Nanobody mutations at the surface of a type II PCP

The nanobody covered a largely helical surface of its target, a type II peptidyl carrier protein (PCP) from Actinomycetes. This surface combined exposed aliphatic and aromatic side chains with polar and charged ones, and it extended into an adjoining loop. All structures and outcomes described here were computed, and none was measured.

Target sequence: MSTVSDTAAGSSLEEKVTRIWTGVLGTSGEEGATFIELGGQSVSAVRIATRIQEELDIWVDIGVLFDDPDLPTFIAAVVRTADAAGGEGSGTQ

Starting nanobody: QVQLQESGGGLVQAGGSLRLSCTTSGRTDRIQTLSWFRQAPGEEREFVGAILGANDRTDYADSVKGRFTISRDNAKNTFYLQMNSLKTEDTAVYYCAAWVPSDEDPRELDVYWGQGTQVTVSS

The two are predicted to dock like this:
């Protein structure tokens, strides 16, 4: 059970997602900035999704990025997906 | 150093079907994602769909879900976009793209594009 042993501080899932986001969009994790405001577009979305799948083995719906999240919102979506998704995608996310 | 070439575009009536092919060459063993994009005149390139990872998982834009299917034939270094129930708004130049780890930093991804193939859907 690795999710319980992972704190927010170390090489947590959140930190890995932040690194991928920042690496692709080329900027800080400023909490107010959204995907589009950071220069994200269709190419960037595929790039982020590719790295998350390859590095973390997590499939995140690319459409999440087109909803123009900020970084914390995107992290929450990835974490929820990693927790085995909880079935149907019926919520706001 | 991946090269991509699309084929299969053309003129088709609304409601019809068309299959696009994208043949890859070069360092194809390093490709992590294969994707289709499209661009209508005066518009930005729009994501159509992608096949990601070794398990051939696919994802599609909402506008094409249920109508378009991506598949791959690794023996031929070719992947396909099967387009069914075509609509006039599907008219565009379709591009395939490949995402490959950079030689400089493997955490970085380079994107390689094909030249594009025109699809025209008439009413």
């Amino acid at each position: 059970m690795s999710t319980v042993s992972d704190t927010a501080a170390g090489s947590s899932l959140e930190e890995k997602v932040t690194r991928i986001w920042t690496g692709v969009l080329g900027t800080s994790g400023e909490e107010g900035a959204t995907f589009i405001e950071l220069g994200g577009q269709s190419v960037s979305a595929v790039r982020i999704a590719t790295r998350i799948q390859e590095e973390l083995d997590i499939w995140v719906d690319i459409g999440v990025l087109f909803d123009d999240p900020d970084l914390p919102t995107f992290i929450a979506a990835v974490v929820r997906t990693a927790d085995a998704a909880g079935g149907e995608g019926s919520g706001t996310q | 150093q991946v090269q991509l070439q699309e084929s299969g575009g053309g003129l088709v009536q609304a409601g019809g079907s068309l299959r696009l092919s994208c043949t890859t060459s070069g360092r194809t063993d390093r490709i992590q994602t294969l994707s289709w994009f499209r661009q209508a005149p005066g518009e930005e390139r729009e994501f159509v769909g992608a096949i990601l990872g070794a398990n051939d998982r696919t994802d599609y834009a909402d506008s094409v879900k249920g109508r378009f299917t991506i598949s791959r034939d690794n023996a031929k270094n070719t992947f396909y976009l099967q387009m069914n129930s075509l609509k006039t708004e599907d008219t565009a130049v379709y591009y395939c793209a490949a995402w490959v780890p950079s030689d400089e930093d493997p955490r970085e991804l380079d994107v390689y594009w094909g030249q594009g193939t025109q699809v025209t859907v008439s009413s």

Residues are numbered sequentially along each chain, without an antibody numbering scheme. At the start, the binder's framework residues F37, F47 and W113 together covered target S42, V43, V46, I62 and F66. Of its three binding loops, CDR1 met target T50 and E54, CDR2 met A49, W59 and I62, and CDR3 lay along the helix from V43 to R51. Each mutant was made from the best nanobody so far, called the incumbent, and compared with it.

1. Mutant L52F gave a gain in predicted affinity. In CDR2, leucine had rested against target A49 and W59. Phenylalanine kept both partners and also reached T50 and Q53, so its larger ring probably filled the space between helix and loop more completely. The gain came although binder R107 now lay near the similarly charged target R51. This mutant became the incumbent.

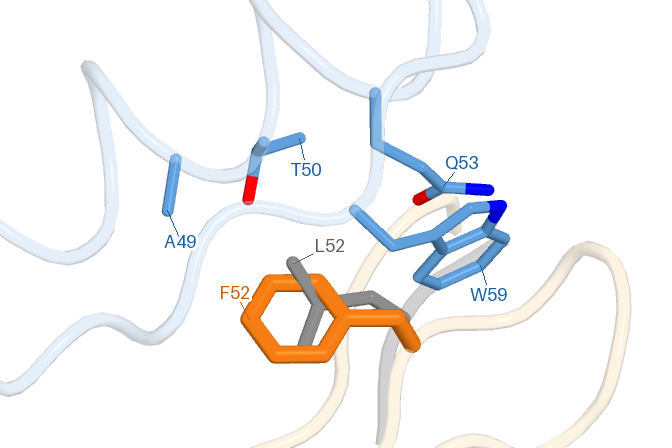
L52F with target A49, T50, Q53 and W59, showing the old side chain in gray, the new one in orange and target residues in blue. The close-ups each come from a single predicted structure, whose polar contacts are dashed; the description keeps to bonds found in a majority of the models.

2. Together, Q32R, T33H and W99F pushed predicted binding far downward. In CDR1, R32 added a salt bridge to target E54, while H33 kept the hydrogen bond to T50 and reached V46. In CDR3, F99 retained the tryptophan's partners. Elsewhere, however, binder F52 lost target A49, and binder D59 stopped packing against target I62. The nanobody may have shifted, but no single mutation could be blamed, and the incumbent stood.

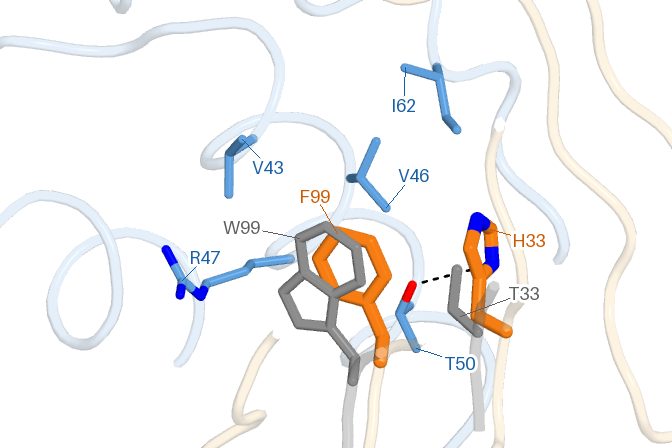
W99F and T33H with target V43, V46, R47, T50 and I62.

3. When N55H and L109F were evaluated, the resulting binder was predicted to be far looser than the incumbent. H55 in CDR2 gave up the asparagine's contact with target W59. F109 in CDR3 kept a backbone hydrogen bond to target R47 but, of the leucine's packing partners R47, T50 and R51, retained only T50. Binder Q32 and T33 also lost packing, and R107 traded its backbone hydrogen bond to target R51 for packing. The rigid ring possibly fitted poorly, although its effect was not isolated.

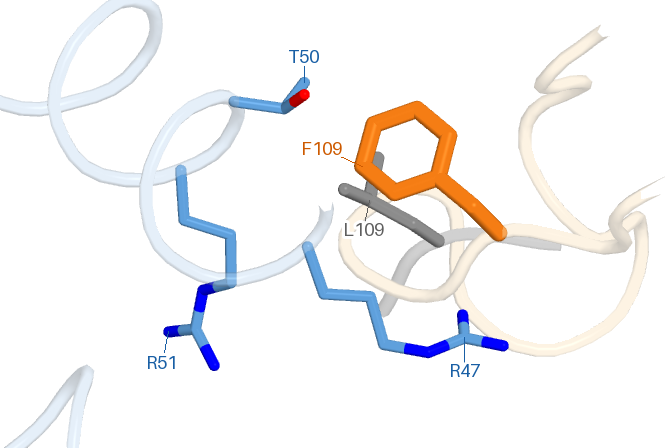
L109F with target R47, T50 and R51.

4. Mutant N55D gave roughly unchanged predicted affinity and was not retained. Like histidine, aspartate lost the contact with target W59. That contact therefore seemed dispensable, which made L109F the likelier cause of the preceding loss.

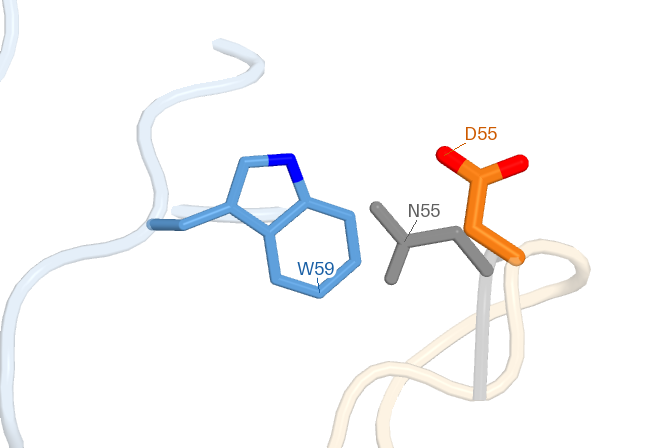
N55D with target W59.

5. The mutation G53E pushed predicted binding downward. Neither glycine nor glutamate at this CDR2 position touched the target consistently, so the contacts offered no explanation. An added negative charge may have been unwelcome near an acidic stretch of the target.

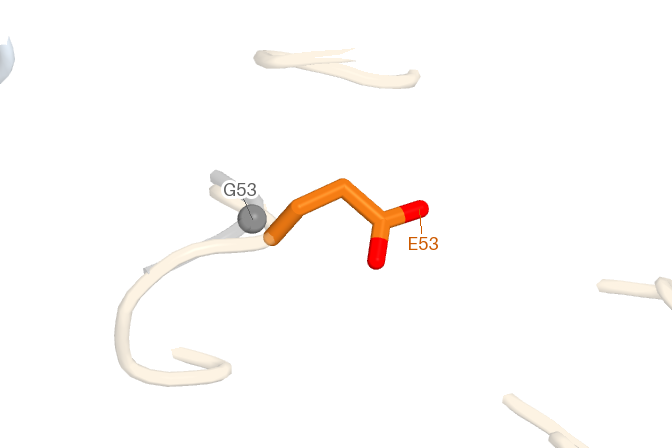
G53E, with no target residue close enough to be drawn.

6. With T33V, the nanobody was predicted to bind more loosely than the incumbent. Valine still packed against target T50 but lacked the hydroxyl that had hydrogen-bonded to it, and binder F52 lost contact with target A49. Because threonine and valine are nearly the same size, the missing hydrogen bond was the likely cause.

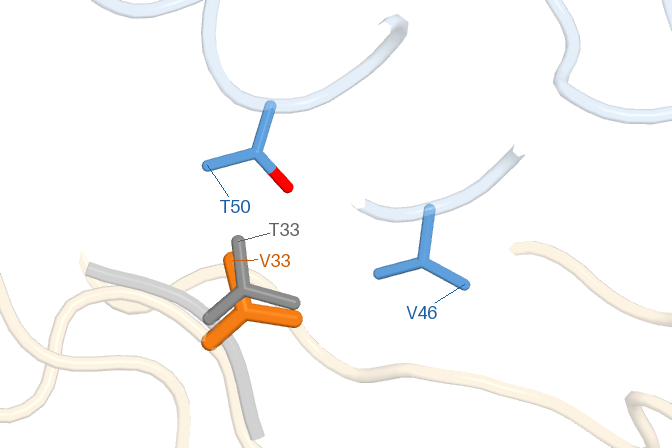
T33V with target V46 and T50.

7. The double mutant Q32K, N55W gave a gain in predicted affinity. Lysine preserved the glutamine's packing against target E54 and added a salt bridge. W55 made no lasting contact, whereas asparagine had touched target W59, and binder R107 no longer lay close to the positive charge of target R51. Better charge pairing was a plausible explanation, but neither mutation was tested alone. Both passed into the new incumbent.

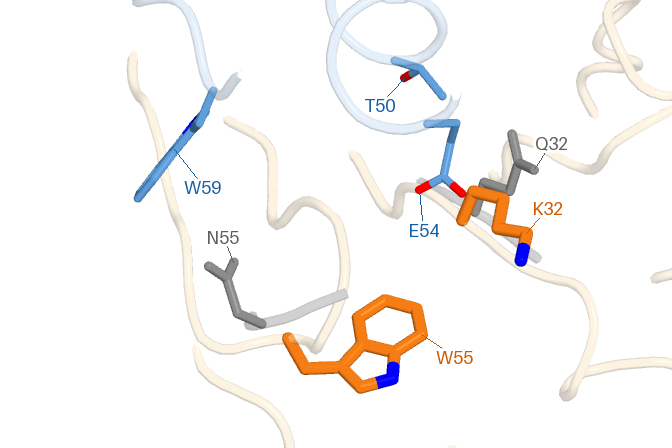
Q32K and N55W with target T50, E54 and W59.

8. V111Y drove predicted binding sharply downward. This CDR3 valine had only grazed target R47, whereas tyrosine packed against both V43 and R47. The added contact did not account for the loss, although the bulky ring might have strained its own loop. Valine was kept.

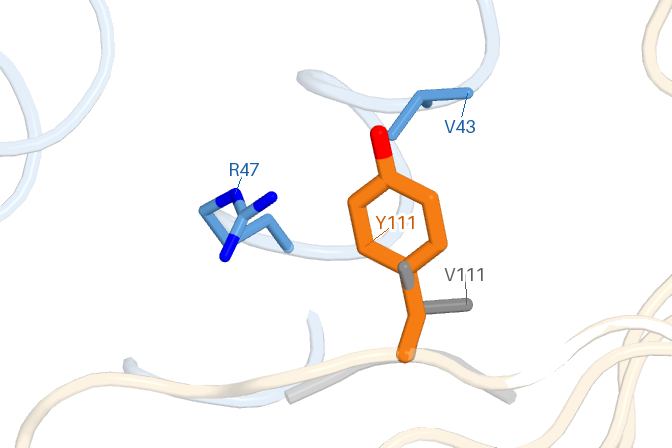
V111Y with target V43 and R47.

9. The mutation evaluated next was R107W, which yielded a looser predicted binder than the incumbent. In CDR3, arginine had formed a backbone hydrogen bond to target R51, packed against E55 and sat near the positive R19. Tryptophan kept the first two interactions and removed the potential repulsion, leaving the loss unexplained.

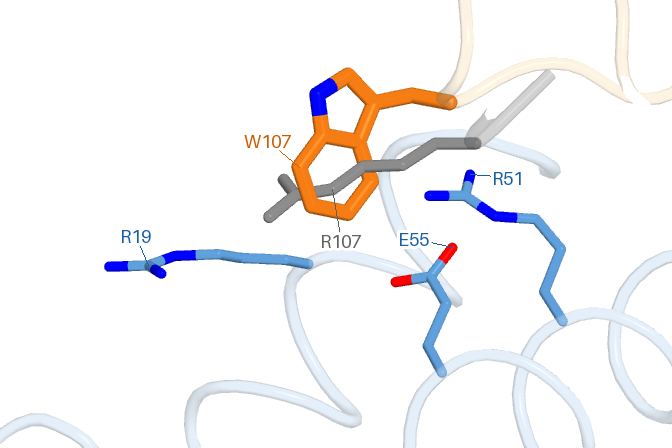
R107W with target R19, R51 and E55.

10. Mutant A54R showed approximate parity in predicted affinity. The CDR2 alanine had no stable partner, whereas arginine formed a salt bridge with target D57, and binder W55 settled against target W59. The cost of desolvating and ordering a long charged side chain may have offset these additions. The incumbent was unchanged.

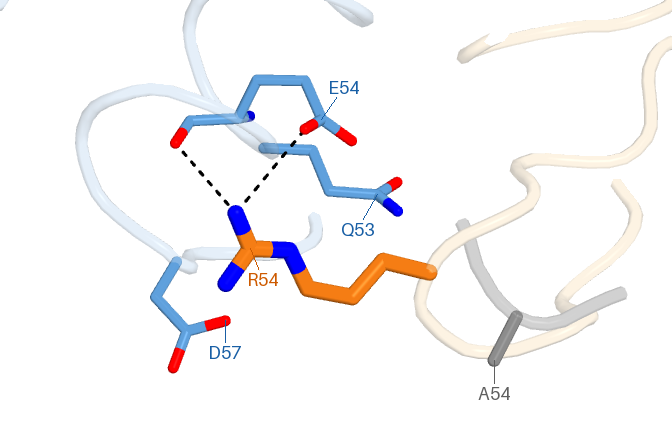
A54R with target Q53, E54 and D57.

11. In essence, R107S moved predicted binding neither up nor down. Serine kept the backbone hydrogen bond to target R51 and gave up both the packing against E55 and the like-charge approach to R19. These changes may have cancelled, or each may have mattered little. The mutation was not carried forward.

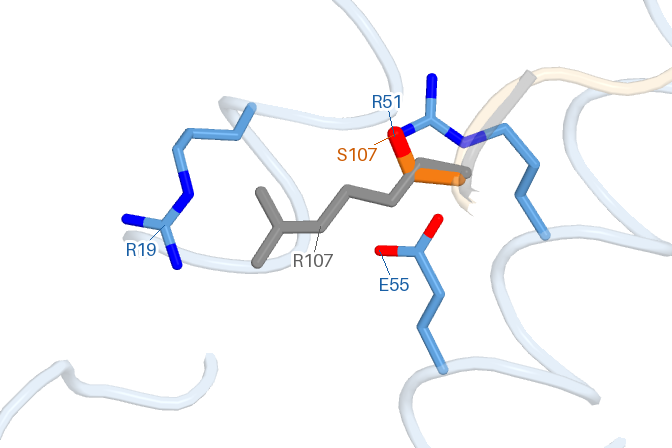
R107S with target R19, R51 and E55.

12. Combining K32R, T33Y and W99F produced a binder predicted to be far looser than the incumbent. The original residues had engaged target E54, T50 and the V43, V46 and R47 patch, respectively, but the mutant could not be placed reliably, so its contacts were unknown. As in mutant 2, a ring had replaced T33, suggesting crowding there without proving it.

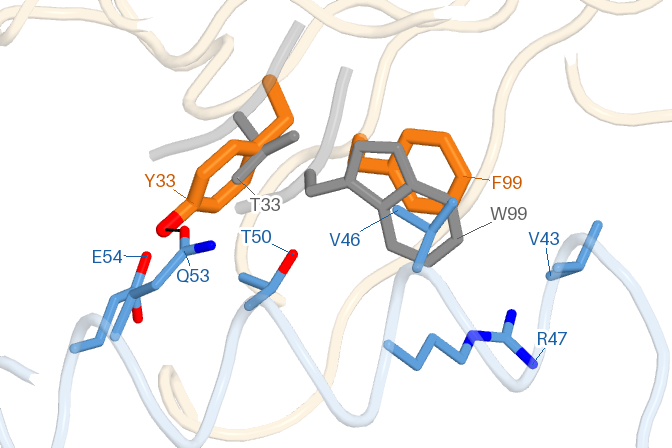
W99F and T33Y with target V43, V46, R47, T50, Q53 and E54.

13. The double mutant K32R, R107S gave about the same predicted affinity, and the incumbent remained. R32 reproduced the lysine's packing and salt bridge with target E54, while S107 again kept only the backbone hydrogen bond to target R51. Since R107S alone had been neutral, either positive residue appeared to serve at position 32.

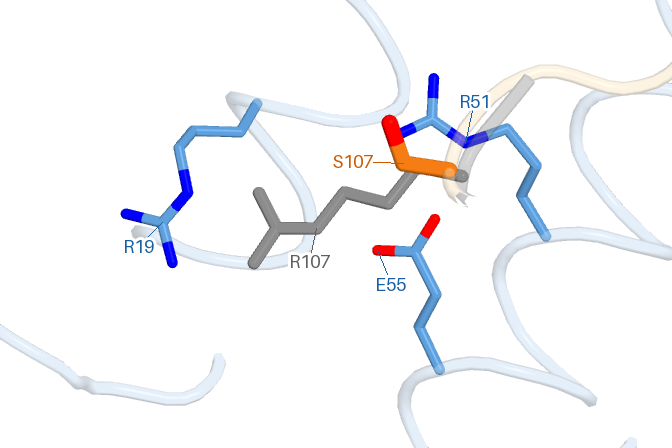
R107S with target R19, R51 and E55.

14. Together, R57I and L109T pushed predicted binding steeply downward. In CDR2, isoleucine lay against target W59 as arginine had. T109 kept the backbone hydrogen bond to target R47 but lost all packing against R47, T50 and R51. The short, polar threonine probably could not reach the nonpolar stems of those arginines, although R57I may have shared the blame.

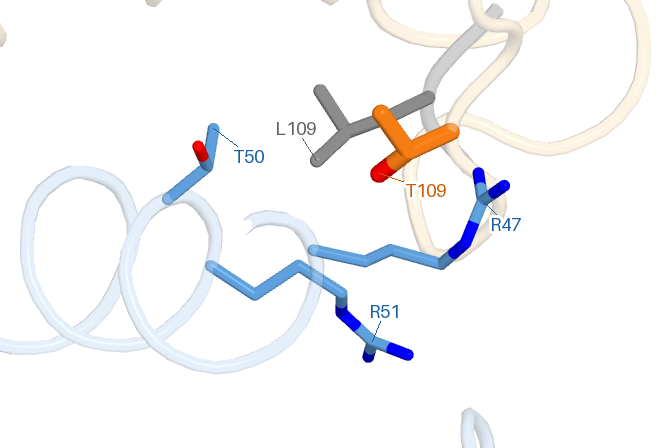
L109T with target R47, T50 and R51.

15. When G53L, W99F and R107Y were evaluated, the resulting binder was predicted to be tighter than the incumbent, and replaced it. L53 had no persistent contact, where glycine had brushed target E54. F99 covered target V43, V46 and R47 as tryptophan had. Y107 kept the backbone hydrogen bond to target R51, without the packing on E55 or the like charge near R19. Meanwhile, binder F52 regained contact with target Q53, and binder W55 reached Q53 and I58. CDR2 may have settled more closely, but no mutation could be credited individually.

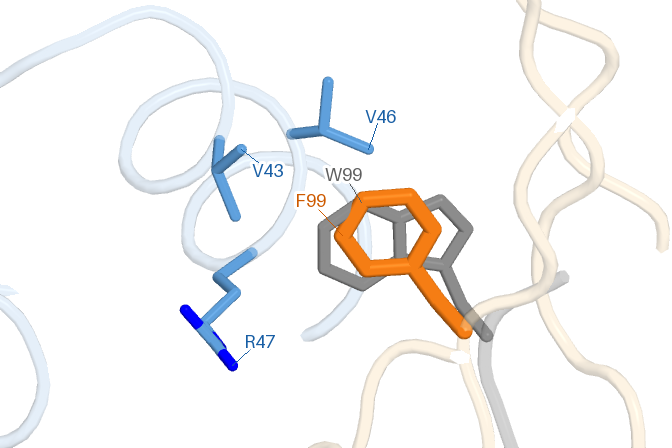
W99F with target V43, V46 and R47.

16. The triple mutant S35R, F99L, L109I gave a large loss in predicted affinity. S35 in CDR1 had lightly touched target V46, while F99 and L109 had packed along the same helix. No dependable binding geometry emerged for the mutant. A large charged residue beside a nonpolar patch, or the reshaping of two packing residues, could have been responsible.

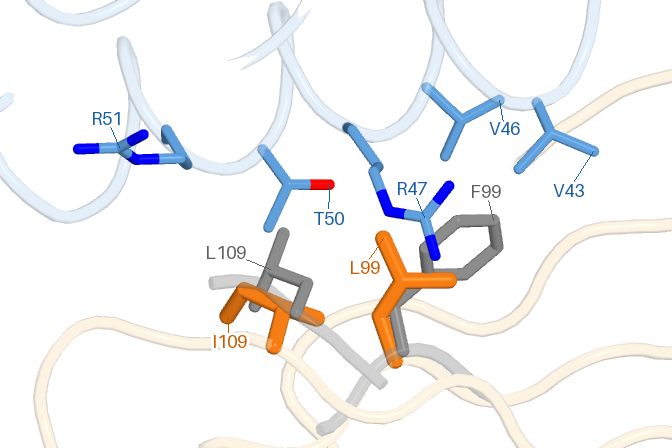
L109I and F99L, laid onto the earlier design's pose, with target V43, V46, R47, T50 and R51.

The best design overall was mutant 15, which carried Q32K, L52F, G53L, N55W, W99F and R107Y. It was predicted to bind far better than the starting nanobody, and its interface was modelled with confidence.

Final nanobody: QVQLQESGGGLVQAGGSLRLSCTTSGRTDRIKTLSWFRQAPGEEREFVGAIFLAWDRTDYADSVKGRFTISRDNAKNTFYLQMNSLKTEDTAVYYCAAFVPSDEDPYELDVYWGQGTQVTVSS

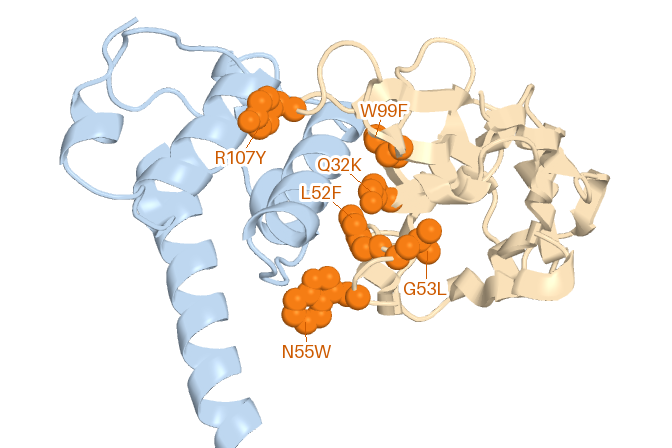
The final complex, with the target in pale blue, the binder in pale orange and side chains that differ from the start as orange spheres.

Against this target, the predictions favored broad aromatic coverage. Binder F37, F47, F99 and W113 covered the patch formed by target V43, V46, I62 and F66, although the framework residues were never varied. Phenylalanine surpassed leucine at binder position 52, spanning target A49, T50, Q53 and W59, with binder W55 and R57 also resting on that tryptophan. Leucine appeared best suited to position 109, since every mutant that replaced it fared far worse, albeit always alongside other mutations.

Among polar interactions, the predictions favored threonine at binder position 33, hydrogen-bonded to target T50, and lysine or arginine at position 32, paired with target E54. Position 107 bonded through its backbone and accommodated arginine, serine or, in combination, tyrosine. The substitutions to avoid were glutamate at 53, tryptophan at 107, tyrosine at 111, valine at 33 and, less certainly, rings at 33 or arginine at 35. An extra contact or salt bridge did not by itself ensure tighter predicted binding.